Interviewer: The target is a GCN5 family acetyltransferase from Janthinobacterium sp. 1_2014MBL_MicDiv, with this sequence: MKNITVEYRHNFPLDPVDVVRVFDQSGIKRPTDNLPRIARMFAAPCLLLSAWVDNELVGLSRSLTDYAYCCYLSDLAVNRQYQGLGIGKELVKRTQAIIGDEVSLILLAAPDAMSYYPTLDFELAGNAYVVRRKR

The starting design, a 76-residue minibinder, reads: SEEVERRARAYRRELARRLRRAGHPAVAERVLAEGLEVIKESAEKYGTLGYTDEQLVEYMKMKLERLAKKLIEAAQ

Where do they meet?

Designer: Mainly along the target's loop from N11 to D15, with its W52 and N55 alongside. The binder presents K45 and Y46 from helix 2, Y51 from a loop, and Q55, Y59, M62, K63 and R66 from helix 3. Every structure and outcome here is computed, not measured.

Interviewer: Each step edits the best binder so far, the reference. What is the predicted binding consequence of A33E?

Designer: Essentially none. Neither alanine nor glutamate at this helix 2 position keeps contact with the target, so the added charge presumably has no partner there. The starting design remains the reference.

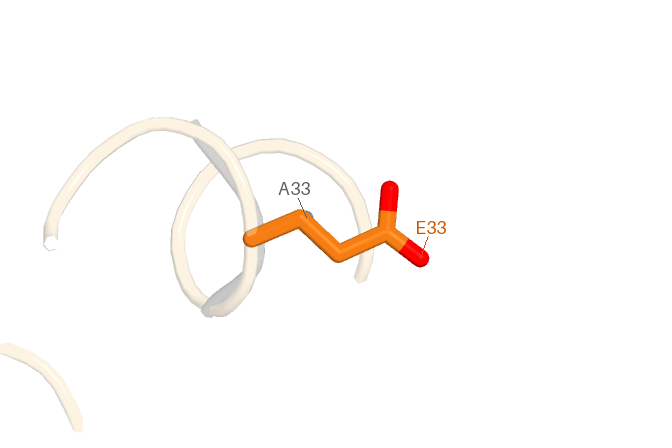
A33E, with no target residue near enough to draw; close-ups show old side chains in gray, new ones in orange and target residues in blue. Dashes in these pictures mark polar contacts in a single prediction; some don't hold up in repeat predictions, and the text doesn't count them.

Interviewer: Would you expect E58D with I72V to destabilise the complex?

Designer: No, it is likely stabilised. Both replacements shorten helix 3 side chains. Position 58 only grazes the target's F12 before and after, and 72 stays off the interface. Elsewhere, the binder's R66 gains a salt bridge to the target's E56, which may help, though neither replacement can be credited alone. Both carry forward.

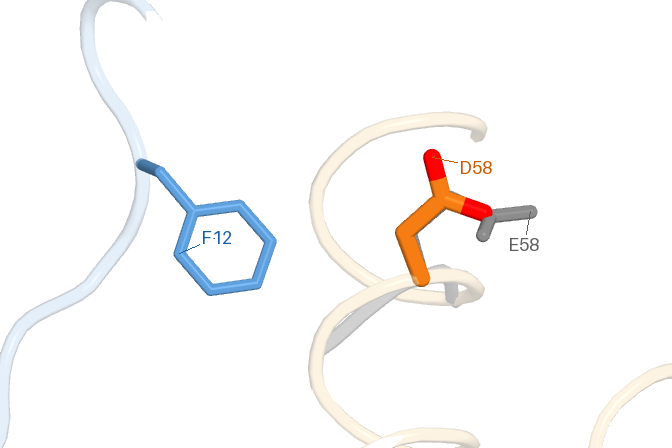
E58D beside the target's F12.

Interviewer: Does Y46A with E65R give better affinity than the reference?

Designer: No, far poorer predicted affinity, with no dependable binding pose. The binder's Y46 rests against the target's P13 and hydrogen-bonds to D15 and the L14 backbone, while its E65 merely brushes the target's N55. Losing the tyrosine's ring and hydroxyl seems the likelier cause, but the charge reversal on helix 3 could contribute.

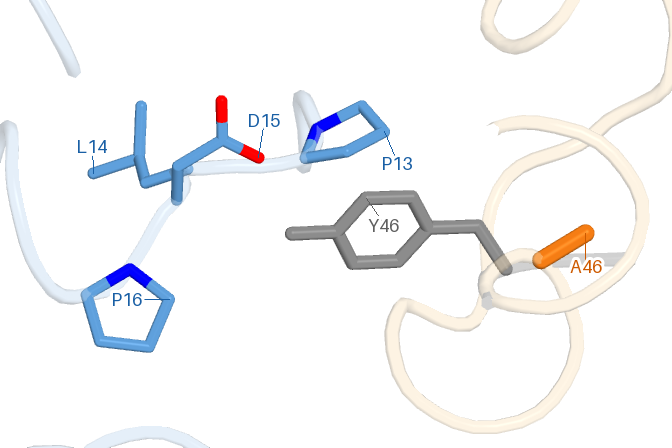
Y46A laid onto the earlier design's pose, near target residues P13 to P16.

Interviewer: How does predicted affinity change with R66H?

Designer: It falls sharply, and the binder's placement becomes uncertain. The binder's R66 forms salt bridges with the target's D18 and E56 and hydrogen-bonds to the target's N55 backbone. Histidine is shorter and mostly uncharged, so it probably cannot maintain that network.

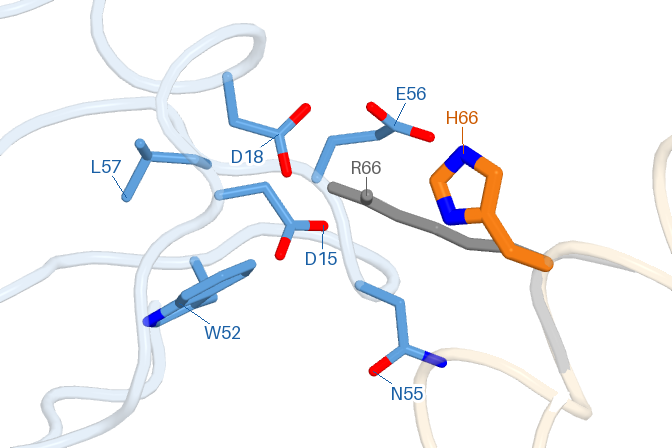
R66H laid onto the earlier design's pose, with the target's D18, N55 and E56.

Interviewer: Is Q55E with E65S an improvement over the reference?

Designer: No, a large predicted setback, with no reliable pose. The binder's Q55 hydrogen-bonds to the target's backbone at H10 and N11. Glutamate has a similar shape but lacks the amide's hydrogen-bond donor, which may matter here. E65S alters a marginal contact, though its share is unknown.

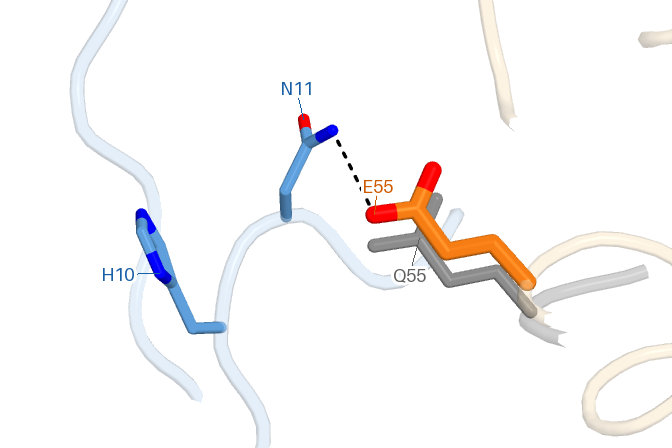
Q55E beside the target's H10 and N11.

Interviewer: Is K45R with D58E better, worse or the same?

Designer: Much worse in the prediction, which finds no convincing pose. The binder's K45 forms a salt bridge with the target's D15, and arginine keeps the charge in a bulkier group. D58E simply restores the starting residue near the target's F12. The contacts don't explain so large a drop.

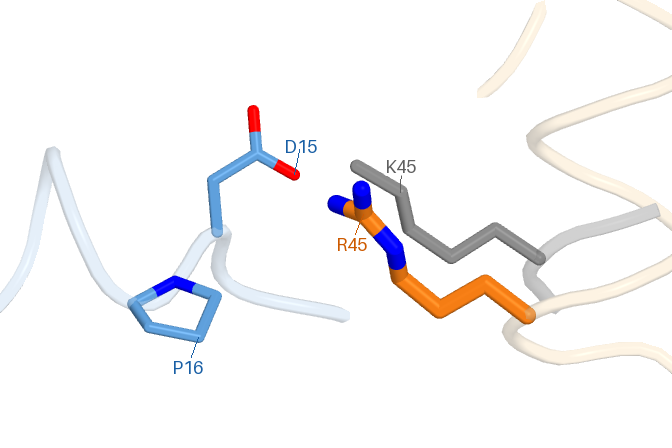
K45R near the target's D15 and P16.

Interviewer: What is the binding consequence of Q55N?

Designer: A large predicted improvement. The binder's N55 keeps the hydrogen bonds to the target's H10 and N11 backbone and now also nestles against F12. With one less methylene, the same amide seems to fit the loop more snugly. The gain comes despite losing the salt bridges from the binder's K45 to D15 and its R66 to E56. This becomes the reference.

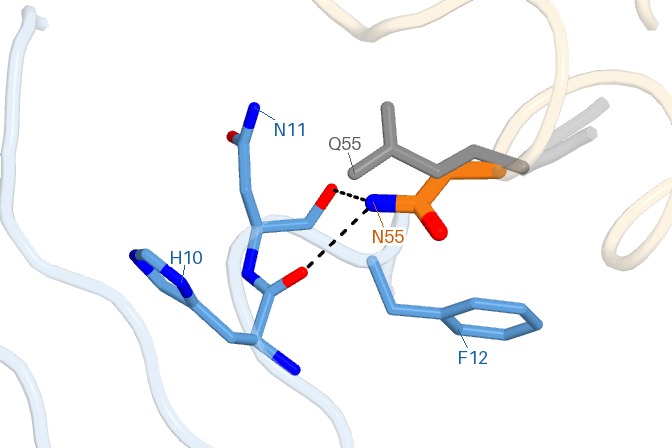
Q55N with the target's H10, N11 and F12.

Interviewer: Would you expect N55V with Y59L to destabilise the complex?

Designer: Yes, it is likely much less stable, and no clear pose emerges. The binder's Y59 lies across the target's F12, P13 and D15 and hydrogen-bonds to D15. Leucine cannot make that bond, nor can valine reproduce the asparagine's bonds to the target backbone. Either loss could be responsible.

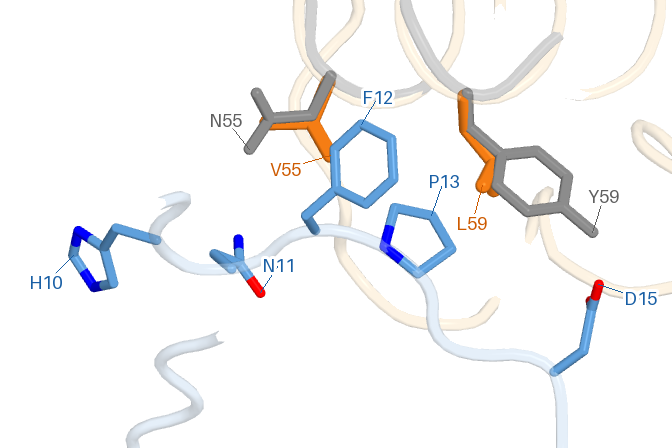
Y59L and N55V laid onto the earlier design's pose, along target residues H10 to P13 and D15.

Interviewer: Does Y46F with Y59M give better affinity than the reference?

Designer: No, predicted affinity is far poorer. The binder's F46 sits against the target's P13 and L14, and its M59 against F12 and P13, but the tyrosines' hydrogen bonds to D15 and the L14 backbone are gone. The binder's K45 regains its bridge to D15 and its L49 meets the target's A43, without making up the difference. Nonpolar contact apparently cannot substitute for the hydroxyls.

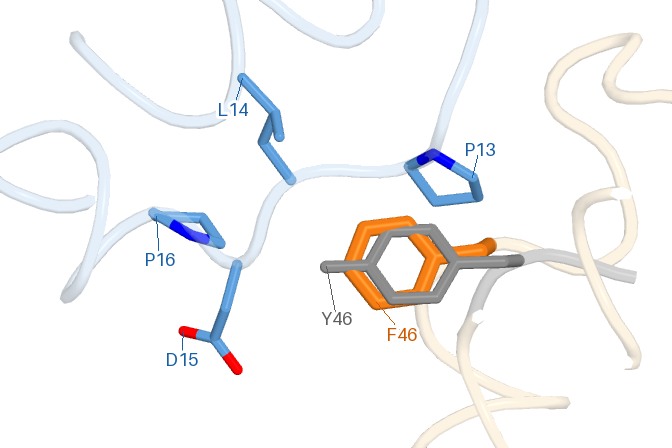
Y46F beside target residues P13 to P16.

Interviewer: What happens to predicted affinity with Y46W and N55Y?

Designer: It falls steeply, leaving the pose unresolved. Tryptophan removes the hydroxyl that the binder directs at the target's L14 and D15, while tyrosine puts a large ring where a small amide meets H10 and N11. Crowding or lost hydrogen bonds at either position are plausible causes.

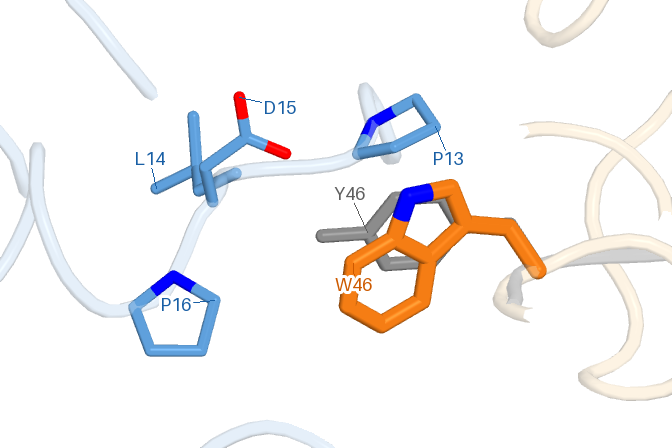
Y46W laid onto the earlier design's pose, beside target residues P13 to P16.

Interviewer: Is L56F with Y59R an improvement?

Designer: No, it is predicted to be far worse, without a trustworthy pose. Arginine might pair with the target's D15, but it gives up the aromatic ring lying over F12 and P13. The binder's L56, on helix 3, only skims P13, and phenylalanine may be too bulky there. The effects can't be separated.

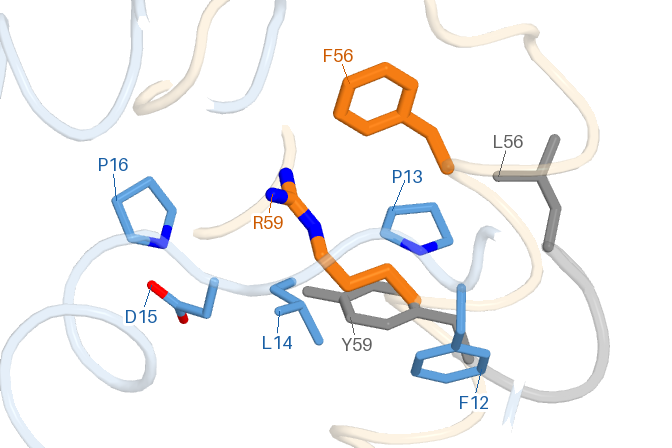
Y59R and L56F with target residues F12 to P16.

Interviewer: Is L56I with R66M better, worse or the same?

Designer: Worse, as modelled. Neither new side chain holds contact with the target. The binder loses R66's bridge to D18 and its bond to the target's N55 backbone, and the binder's own N55 comes away from F12. Losing the charge probably hurts, but histidine fared worse at 66 in an earlier reference, so charge may be only part of it.

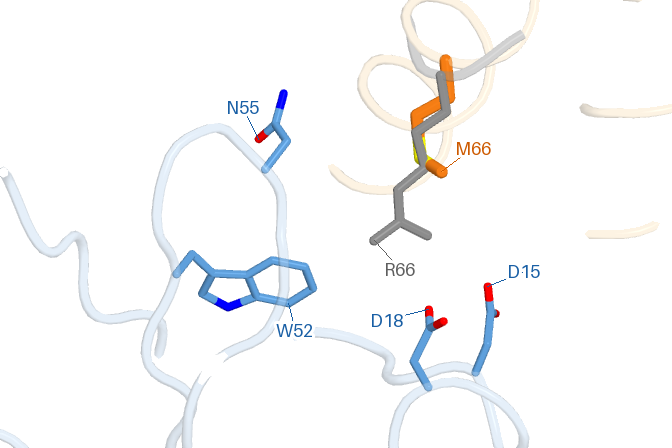
R66M with the target's D15, D18, W52 and N55.

Interviewer: What is the binding consequence of Y51H with N55S?

Designer: A large predicted decline. The binder's Y51 covers the target's N11, F12 and P13. Histidine keeps P13 and hydrogen-bonds to N11, as does the binder's G50 backbone, but it loses F12. Serine at 55 keeps the bond to the N11 backbone while losing H10 and F12. Extra bonds to N11 seem a poor exchange for that coverage.

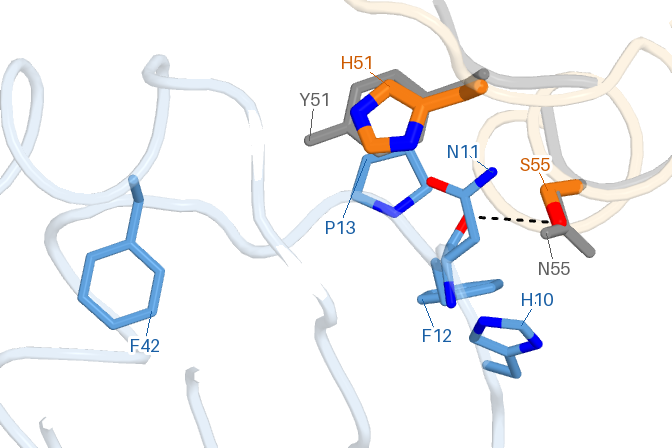
Y51H and N55S with target residues H10 to P13 and F42.

Interviewer: Would you expect L49A with R66K to destabilise the complex?

Designer: No, it is likely stabilised. The binder's K66 keeps the hydrogen bond to the target's N55 backbone, settles against that residue, and forms a salt bridge with E56 instead of D18. It also avoids the arginine's closeness to the target's positive R21. Loop position 49 has no lasting target contact either way, so lysine is the likelier contributor, though it isn't tested alone. Both replacements join the reference.

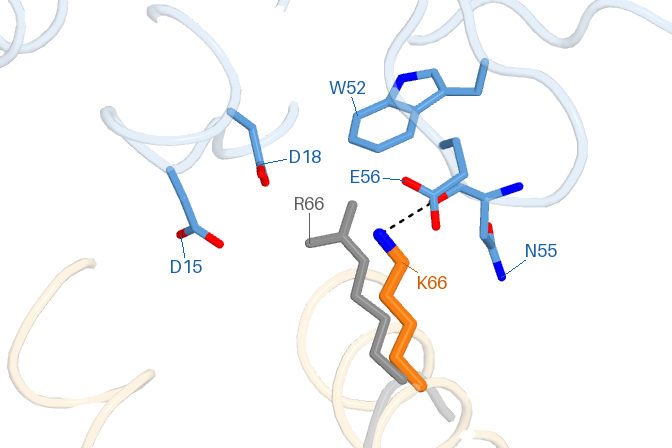
R66K with the target's D18, W52, N55 and E56.

Interviewer: Does Y59H with M62Q give better affinity than the reference?

Designer: No, much poorer predicted affinity. The binder's H59 still meets the target's F12 and P13 and hydrogen-bonds to D15, though it no longer rests against D15. Its M62 lies against the target's F12, W52 and N55, whereas glutamine retains only W52. The binder's K66 also leaves the target's N55 and gains a bridge to D18. A polar side chain may suit this aromatic patch poorly, but histidine could share the blame.

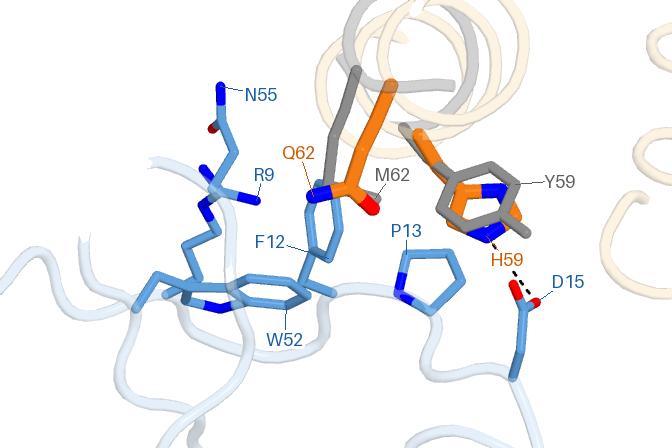
Y59H and M62Q with the target's F12, P13, D15, W52 and N55.

Interviewer: How does predicted affinity change with Y46F and Y59Q?

Designer: It falls a long way. The binder's F46 contacts the target's P13 and L14, and its Q59 contacts F12 and P13, but neither hydrogen-bonds to the loop. Its Y51 also slips off F12. As with Y46F and Y59M, the result suggests that covering the loop without the tyrosines' hydrogen bonds is insufficient.

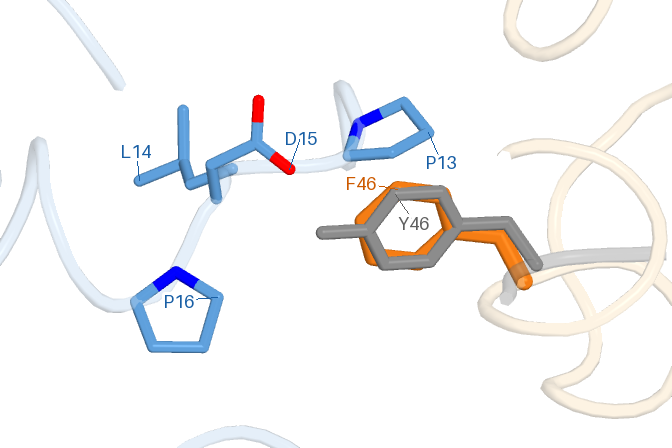
Y46F next to the target's P13, L14, D15 and P16.

Interviewer: Which design is best overall?

Designer: The one carrying L49A, Q55N, E58D, R66K and I72V. It is predicted to bind far better than the start, with a confidently modelled interface. Its sequence is: SEEVERRARAYRRELARRLRRAGHPAVAERVLAEGLEVIKESAEKYGTAGYTDENLVDYMKMKLEKLAKKLVEAAQ

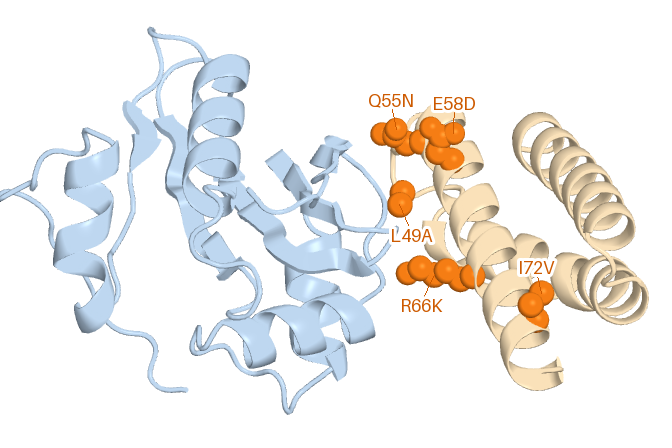
The whole final complex, with the target pale blue, the binder pale orange and side chains that differ from the start as orange spheres.

Interviewer: What does this target want from a binder?

Designer: The predictions favor tyrosines at binder positions 46 and 59, with rings against the target's P13 and hydroxyls engaging D15, and a further tyrosine at 51 covering N11 to P13. At binder position 55 they favor asparagine, a short amide that bonds to the H10 and N11 backbone while touching F12. That is the clearest gain from a lone replacement.

Beside the loop, they favor the binder's M62 against the target's F12, W52 and N55, and a positive side chain at 66, apparently best as lysine, reaching the target's N55 and E56. The binder's K63 pairs with D15, though it is never varied.

They argue against removing the tyrosine hydroxyls, giving up coverage of F12, replacing the amide at 55 or neutralising 66. Most of that evidence comes from paired replacements, so it speaks more firmly for the arrangement than for any one residue.